# Shaping a nanobody against ribosomal protein uS17

The target is bacterial uS17, an RNA-binding protein of the small ribosomal subunit. The site lies mostly on its β-strands, including the N-terminal segment, and mixes hydrophobic side chains with charged ones.

Target sequence: MTDKIRTVQGRVISDKMDKSFTIAIERKVKHPLLGKFIRRTTKLHVHDENNEARLGDWVEIKECRPVSKTKSWTLVRVVEKATIA

Starting nanobody (VHH) sequence: QVQLQESGGGLVQPGGSLRLSCAASGSTDGIITMGWYRQAPGKQREQVATINTVGYTEYADSVKGRFTISRDNAKNTVYLQMNSLKPEDTAVYYCNAIWTSGDDDFWRSWGQGTQVTVSS

All structures and binding effects described here are computed, and none has been measured. Residues are numbered sequentially along each chain, not by an antibody scheme. Each trial mutates the best binder so far, called the baseline, and is compared with it.

## 1. Thr33Arg

The binder bearing Thr33Arg is predicted to engage the target about as tightly as the baseline does. Thr33, in CDR1, makes no steady contact, and the longer arginine only grazes target Gln9. That touch seems too light to matter, and the mutation is not kept.

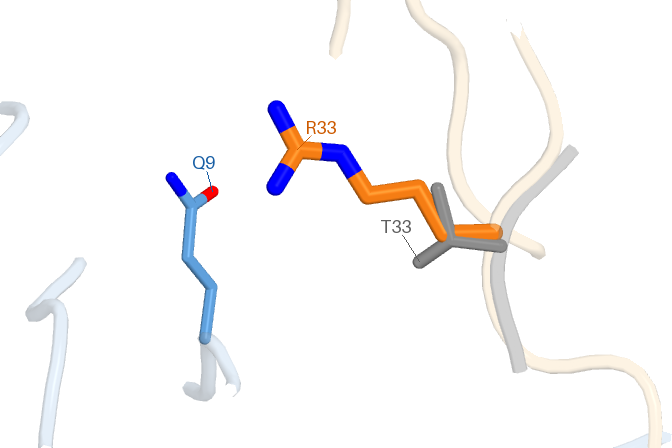
Thr33Arg near target Gln9, with the old side chain in gray, the new one in orange and target residues in blue. Here and below, any dashes link polar atoms that lie close in one sampled model; the text follows the consensus of the predictions, so the two can differ.

## 2. Thr100Tyr + Asp105Asn

Thr100Tyr + Asp105Asn comes out level with the baseline in the predictions. In CDR3, Thr100 only brushes target Arg27, whereas tyrosine packs against Arg27 and Thr42. Asp105 forms salt bridges with target Lys4 and Lys71, which neutral asparagine replaces with hydrogen bonds. Better packing may offset weaker electrostatics, or neither may matter much. The baseline stands.

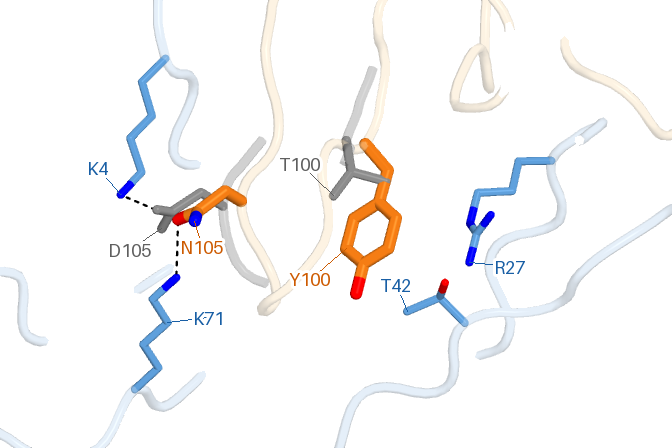
Thr100Tyr and Asp105Asn with target Lys4, Arg27, Thr42 and Lys71.

## 3. Ile98Asn + Arg108Lys

In terms of predicted binding, Ile98Asn + Arg108Lys is a large step backward. In the baseline's CDR3, Ile98 rests against target Ile5, and Arg108 makes a backbone-to-backbone hydrogen bond with target Asp3. The variant cannot be placed reliably and is discarded. A polar amide facing Ile5 is a plausible cause, although the two mutations are not separated.

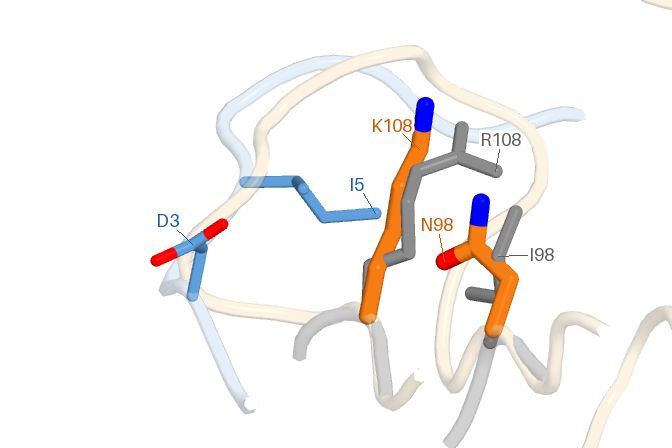
Ile98Asn and Arg108Lys, laid onto the baseline's pose, with target Asp3 and Ile5.

## 4. Asp29Gly

Asp29Gly is predicted to preserve affinity. Asp29 in CDR1 lies against target Val29, while glycine only skims target Arg27, Lys28 and Val29. Elsewhere, binder Thr100 settles against Arg27. The aspartate side chain appears dispensable, but removing it gains nothing, so it stays.

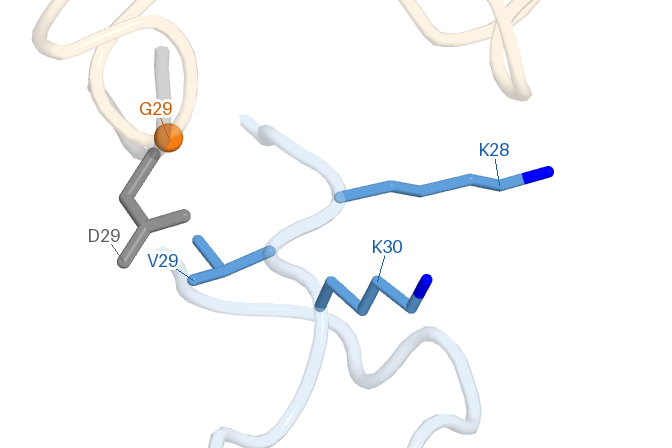
Asp29Gly beside target Lys28, Val29 and Lys30.

## 5. Phe106Leu

The Phe106Leu change sharply decreases the binder's predicted affinity. Phe106 in CDR3 sits among target Ile5, Val8, Ile25, Leu44 and Trp73, and its backbone hydrogen-bonds to that of Ile5. With leucine, no dependable bound arrangement emerges. Leucine is hydrophobic too, so this pocket probably needs the size and flat shape of the ring. Phe106 is retained.

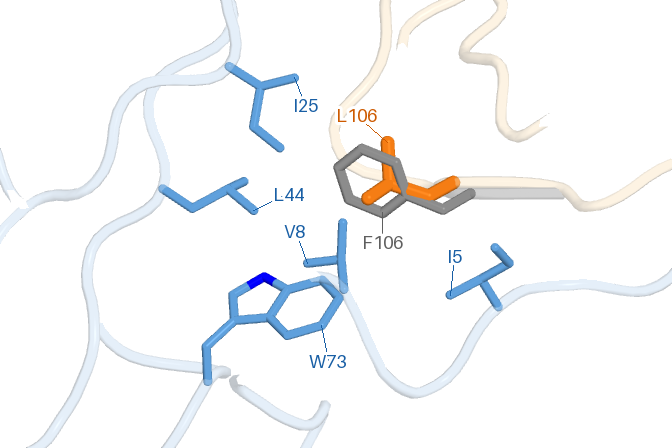
Phe106Leu among target Ile5, Val8, Ile25, Leu44 and Trp73.

## 6. Tyr56Phe + Asp104Ser

Were the binder to take on Tyr56Phe + Asp104Ser, the expected result would be improved binding. Tyr56 in CDR2 packs against target Trp58, and phenylalanine extends that contact to Val79 and Glu80. In CDR3, Asp104 has a backbone hydrogen bond to target Lys71, while serine only brushes Leu44, Lys71 and Trp73. Binder Glu58 also gains a hydrogen bond to target Gln9.

Without its hydroxyl, the ring may sit more comfortably on this largely nonpolar patch, though the gain cannot be assigned to either mutation alone. Both enter the baseline.

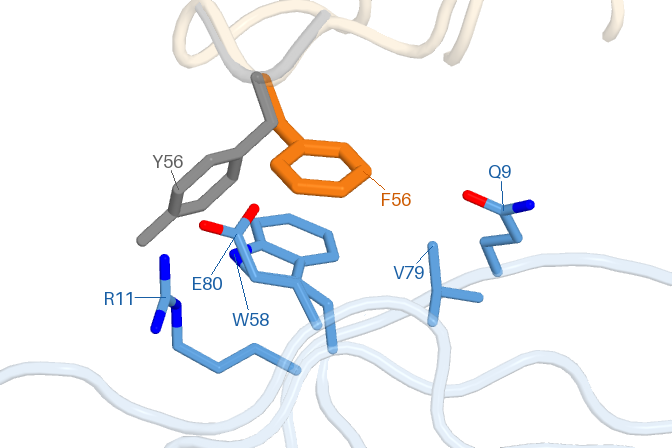
Tyr56Phe with target Gln9, Arg11, Trp58, Val79 and Glu80.

## 7. Phe56Asn + Trp99Tyr + Phe106Leu

The binder bearing Phe56Asn + Trp99Tyr + Phe106Leu is predicted to engage the target far less tightly than the baseline does. Phe56 covered target Trp58, Val79 and Glu80, Trp99 in CDR3 lay against target Thr2, and Phe106 filled the hydrophobic pocket. The variant has no reliable placement and is set aside. Phe106Leu alone had the same effect, so little is learned about the other two.

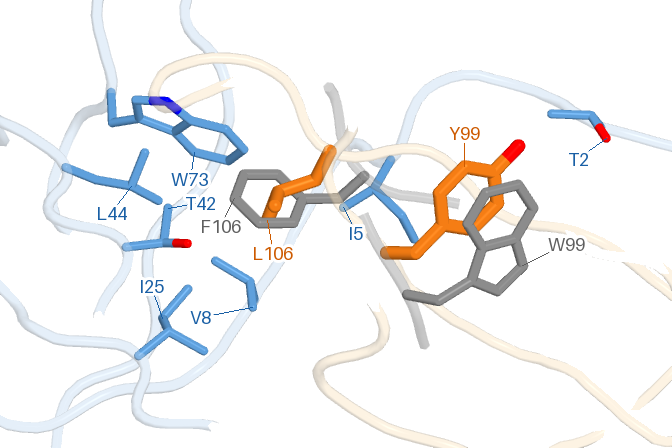
Trp99Tyr and Phe106Leu with target Thr2, Ile5, Val8, Ile25, Thr42, Leu44 and Trp73.

## 8. Glu58Gln

The calculations place Glu58Gln above the baseline. Glu58 in CDR2 hydrogen-bonds to target Gln9 and forms a salt bridge with target Arg77. Glutamine keeps the hydrogen bond, loses the salt bridge and packs against target Val79. Elsewhere, binder Ser104 gains a backbone hydrogen bond to target Lys71, while binder Arg71 comes close to the like-charged target Lys28.

A neutral amide costs less to strip of water than a carboxylate, which may suit a position beside Val79 better than the ion pair did. Gln58 is carried forward.

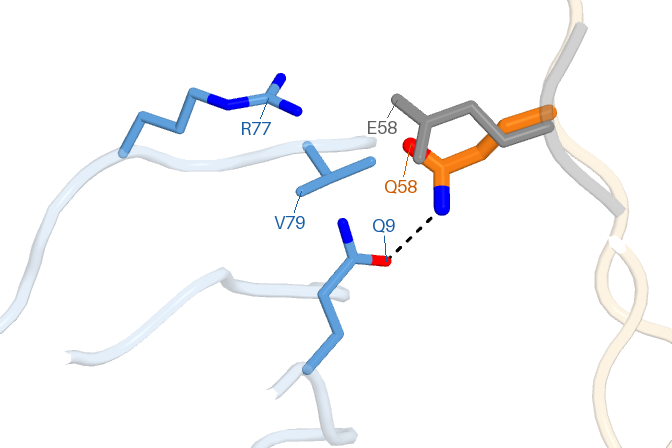
Glu58Gln with target Gln9, Arg77 and Val79.

## 9. Phe56Thr + Arg108Lys

For predicted binding, Phe56Thr + Arg108Lys is a step backward. Lys108 keeps the backbone bond to target Asp3 and adds packing against Ile5. Thr56, however, gives up the ring's contacts with target Trp58, Val79 and Glu80 and only grazes Arg11.

Its CDR2 neighbors shift too: Val54 leaves target Glu26 and Trp58 for Lys28, and Gln58 loses Val79. New hydrogen bonds from binder Asp29 and Thr53 to target Arg27 and Lys28, respectively, do not make up the difference. The missing ring is the likelier cause, and neither mutation is kept. Since Lys108 permits a bound pose here, suspicion in trial 3 falls more on Ile98Asn.

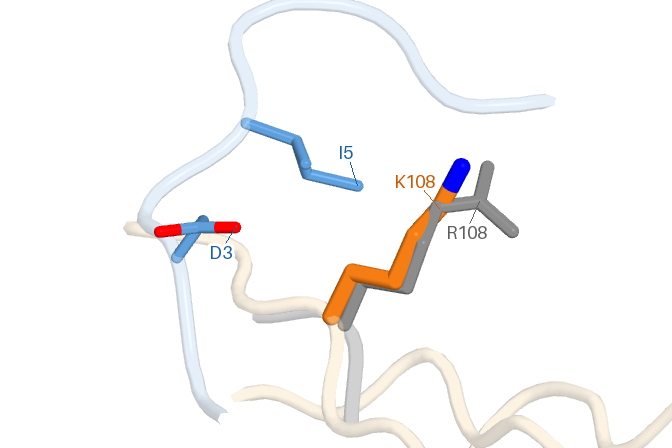
Arg108Lys beside target Asp3 and Ile5.

## 10. Asp29Val + Ser104Asp + Arg108Phe

Asp29Val + Ser104Asp + Arg108Phe is predicted to lower affinity greatly. In the baseline, Asp29 touches target Val29, while Ser104 and Arg108 bond through their backbones to target Lys71 and Asp3. The variant finds no convincing pose and is dropped. Asp104 was tolerated in the starting design and position 29 has accepted glycine, which points tentatively to Phe108.

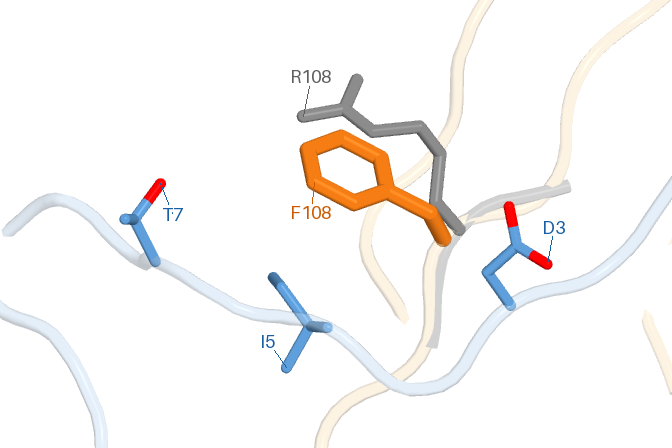
Arg108Phe with target Asp3, Ile5 and Thr7.

## 11. Ile32Leu + Asp105Met + Arg108Glu

The Ile32Leu + Asp105Met + Arg108Glu combination markedly decreases predicted affinity, leaving the bound geometry unresolved. Ile32 in CDR1 had packed against target Ile25, Asp105 had paired with target Lys4 and Lys71, and Arg108 had bonded to the backbone of target Asp3. Methionine can offer the lysines neither a charge nor the hydrogen bonds that asparagine did, and Glu108 could repel Asp3. Any of the three may contribute, and none is kept.

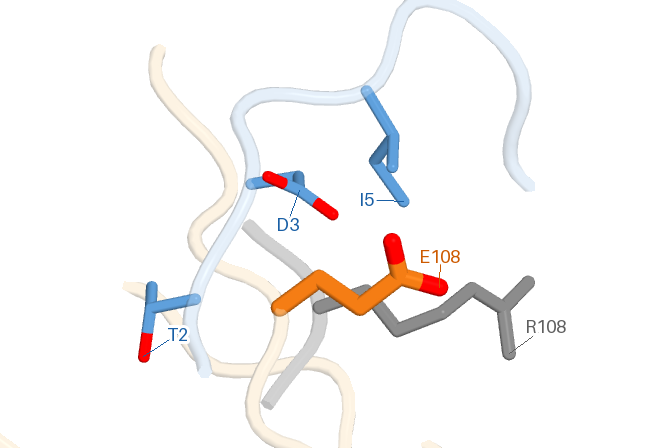
Arg108Glu, laid onto the baseline's pose, with target Thr2, Asp3 and Ile5.

## 12. Asn52Val + Gly102Glu + Arg108Tyr

With Asn52Val + Gly102Glu + Arg108Tyr, the expected result is a large loss of binding. Asn52 in CDR2 only brushes target Trp58, Gly102 in CDR3 has no steady contact, and Arg108 holds its backbone bond to target Asp3. No trustworthy complex is obtained, so the baseline stands. An aromatic residue at 108 is again suspect, but replacing a glycine could also distort the loop.

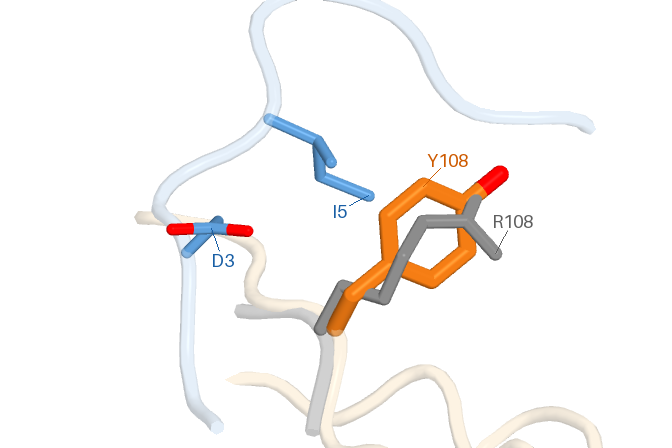
Arg108Tyr beside target Asp3 and Ile5.

## 13. Asp29Gly + Phe56Glu

The binder bearing Asp29Gly + Phe56Glu is predicted to hold the target far less tightly than the baseline does. Gly29 again only skims target Arg27, Lys28 and Val29. Glu56 forms a salt bridge with target Arg11 but abandons Trp58, Val79 and Glu80. Binder Val54 and Gln58 also lose their packing against target Trp58 and Val79, respectively.

Asp29Gly alone was neutral on an earlier baseline, so Phe56Glu is the probable cause: an ion pair seems a poor substitute for the ring. The variant is discarded.

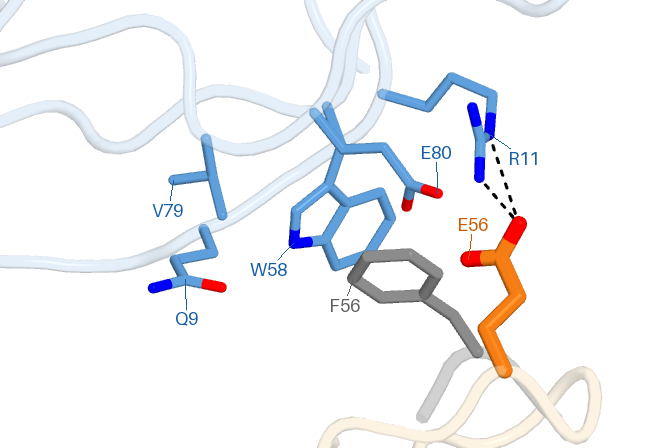
Phe56Glu with target Gln9, Arg11, Trp58, Val79 and Glu80.

## 14. Asp29Asn

Asp29Asn is computed to be level with the baseline. Like aspartate, asparagine lies against target Val29, and it adds hydrogen bonds involving target Arg27 and the backbone of Lys30. Binder Arg71 also no longer sits near target Lys28. These contacts look favorable but yield no clear gain, and Asp29 remains.

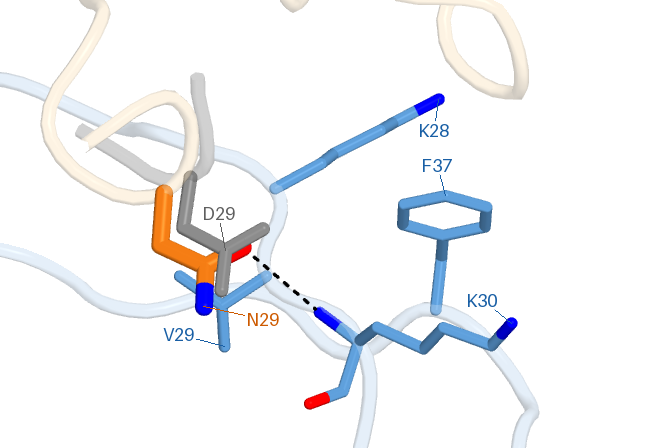
Asp29Asn with target Lys28, Val29, Lys30 and Phe37.

## 15. Gly30Ala + Thr33Arg + Thr100Ile

In terms of predicted binding, Gly30Ala + Thr33Arg + Thr100Ile improves on the baseline. Ala30 in CDR1 only grazes target Arg27, as glycine did. Arg33 packs against target Gln9, where threonine had no steady contact. Ile100 turns a light touch on Arg27 into packing against Arg27 and Thr42. Binder Asp29 gains a backbone hydrogen bond to Arg27, and the like-charge approach of binder Arg71 to target Lys28 disappears.

Isoleucine may suit the aliphatic stem of Arg27, and alanine may stiffen CDR1. Yet Arg33 alone was neutral earlier, and Tyr100 reached the same partners without a net gain, so the credit belongs to the set. All three are carried forward.

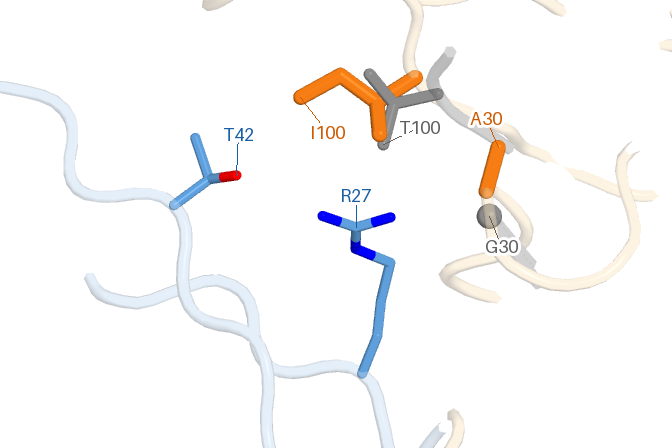
Gly30Ala and Thr100Ile with target Arg27 and Thr42.

## 16. Ser104Glu

Ser104Glu is predicted to leave affinity about the same. Glutamate keeps serine's backbone hydrogen bond to target Lys71, packs against Leu44 and hydrogen-bonds to Trp73. The cost of partly burying a charge may cancel these additions. Ser104 stays.

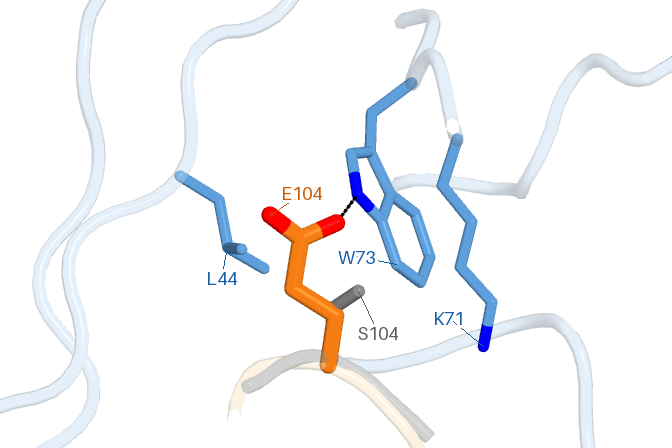
Ser104Glu with target Leu44, Lys71 and Trp73.

## 17. Asp105Glu + Phe106Gly

The Asp105Glu + Phe106Gly pair greatly decreases predicted affinity, and the variant cannot be positioned with confidence. Glutamate retains the charge with which Asp105 pairs with target Lys4 and Lys71, but glycine leaves nothing to fill the pocket between target Ile5, Val8, Ile25, Leu44 and Trp73. Given the result with leucine, losing the ring is probably explanation enough. Neither mutation is kept.

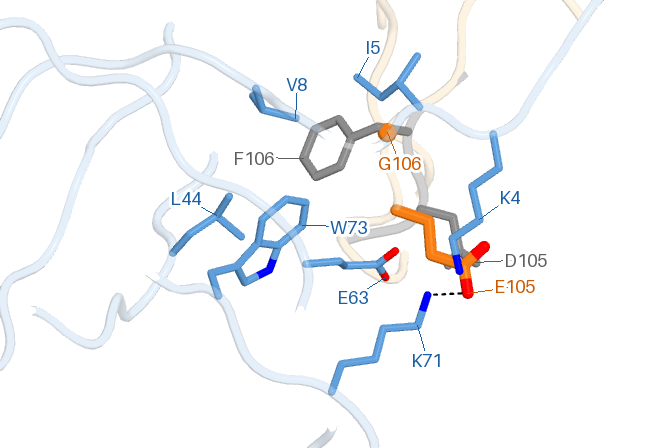
Asp105Glu and Phe106Gly with target Lys4, Ile5, Val8, Leu44, Glu63, Lys71 and Trp73.

## 18. Asp29Asn

Were the present baseline to take on Asp29Asn, no real change in binding would be expected. Both residues make a backbone hydrogen bond to target Arg27 and lie against Val29. Neither contact calls for a negative charge, which fits the earlier neutral results here. Asp29 is retained.

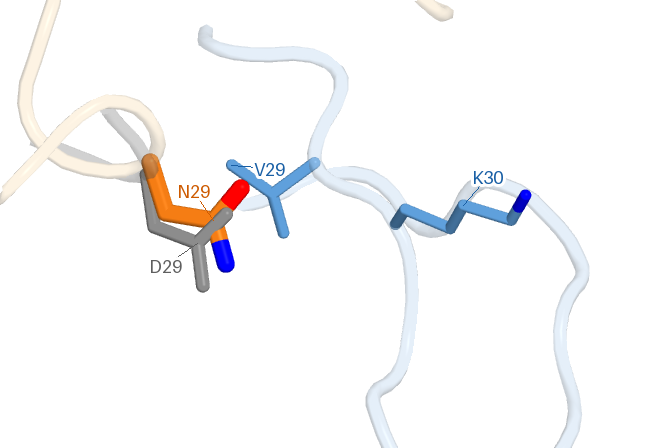
Asp29Asn beside target Val29 and Lys30.

## 19. Arg33Thr + Val54Pro + Arg108Tyr

The binder bearing Arg33Thr + Val54Pro + Arg108Tyr is predicted to engage the target far less tightly than the baseline does. Arg33 had packed against target Gln9 and Val54 against target Trp58, while Arg108 bonded to target Asp3 and leaned on Ile5. No reliable pose remains. Thr33 was tolerated before, so proline's constraint on CDR2 and the ring at 108 are the likelier causes. The baseline is unchanged.

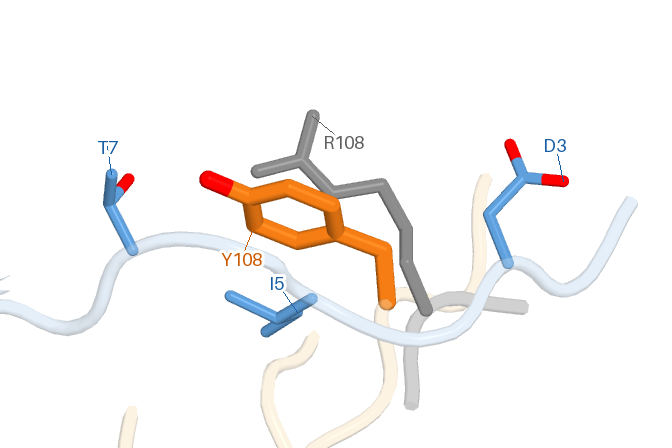
Arg108Tyr with target Asp3, Ile5 and Thr7.

## The resulting design

The best design is the one from trial 15, carrying Gly30Ala + Thr33Arg + Tyr56Phe + Glu58Gln + Thr100Ile + Asp104Ser. It is predicted to bind far better than the starting nanobody, although its modelled interface is only moderately certain.

Final sequence: QVQLQESGGGLVQPGGSLRLSCAASGSTDAIIRMGWYRQAPGKQREQVATINTVGFTQYADSVKGRFTISRDNAKNTVYLQMNSLKPEDTAVYYCNAIWISGDSDFWRSWGQGTQVTVSS

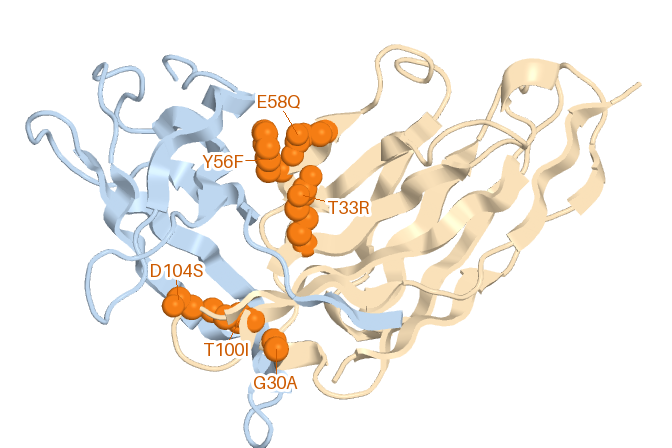
The whole final complex, with the target in pale blue, the binder in pale orange and side chains that differ from the start as orange spheres.

## What uS17 asks of a binder

The predictions favor two aromatic anchors. Binder Phe106 fills the pocket formed by target Ile5, Val8, Ile25, Leu44 and Trp73, where even leucine falls short. Binder Phe56 covers target Trp58, Val79 and Glu80, and every variant with a polar, nonaromatic residue there fares worse. Beside it, neutral Gln58 is preferred to glutamate.

Binder residues 106 to 110 run along the target's N-terminal strand, with backbone hydrogen bonds to Ile5, Asp3 and Met1. At 108, a pose survives only with arginine or lysine, although aromatic and acidic replacements appear only alongside other mutations. The models also support hydrophobic Ile98 against target Ile5, and aspartate or a hydrogen-bonding amide at 105 facing target Lys4 and Lys71. Ala30, Arg33 and Ile100 are favored as a group, near target Arg27, Gln9 and Thr42.

Binder positions 29 and 104 are more forgiving, and extra hydrogen bonds there bring no predicted gain. The main things to avoid are shrinking either aromatic anchor and trading nonpolar packing for a salt bridge.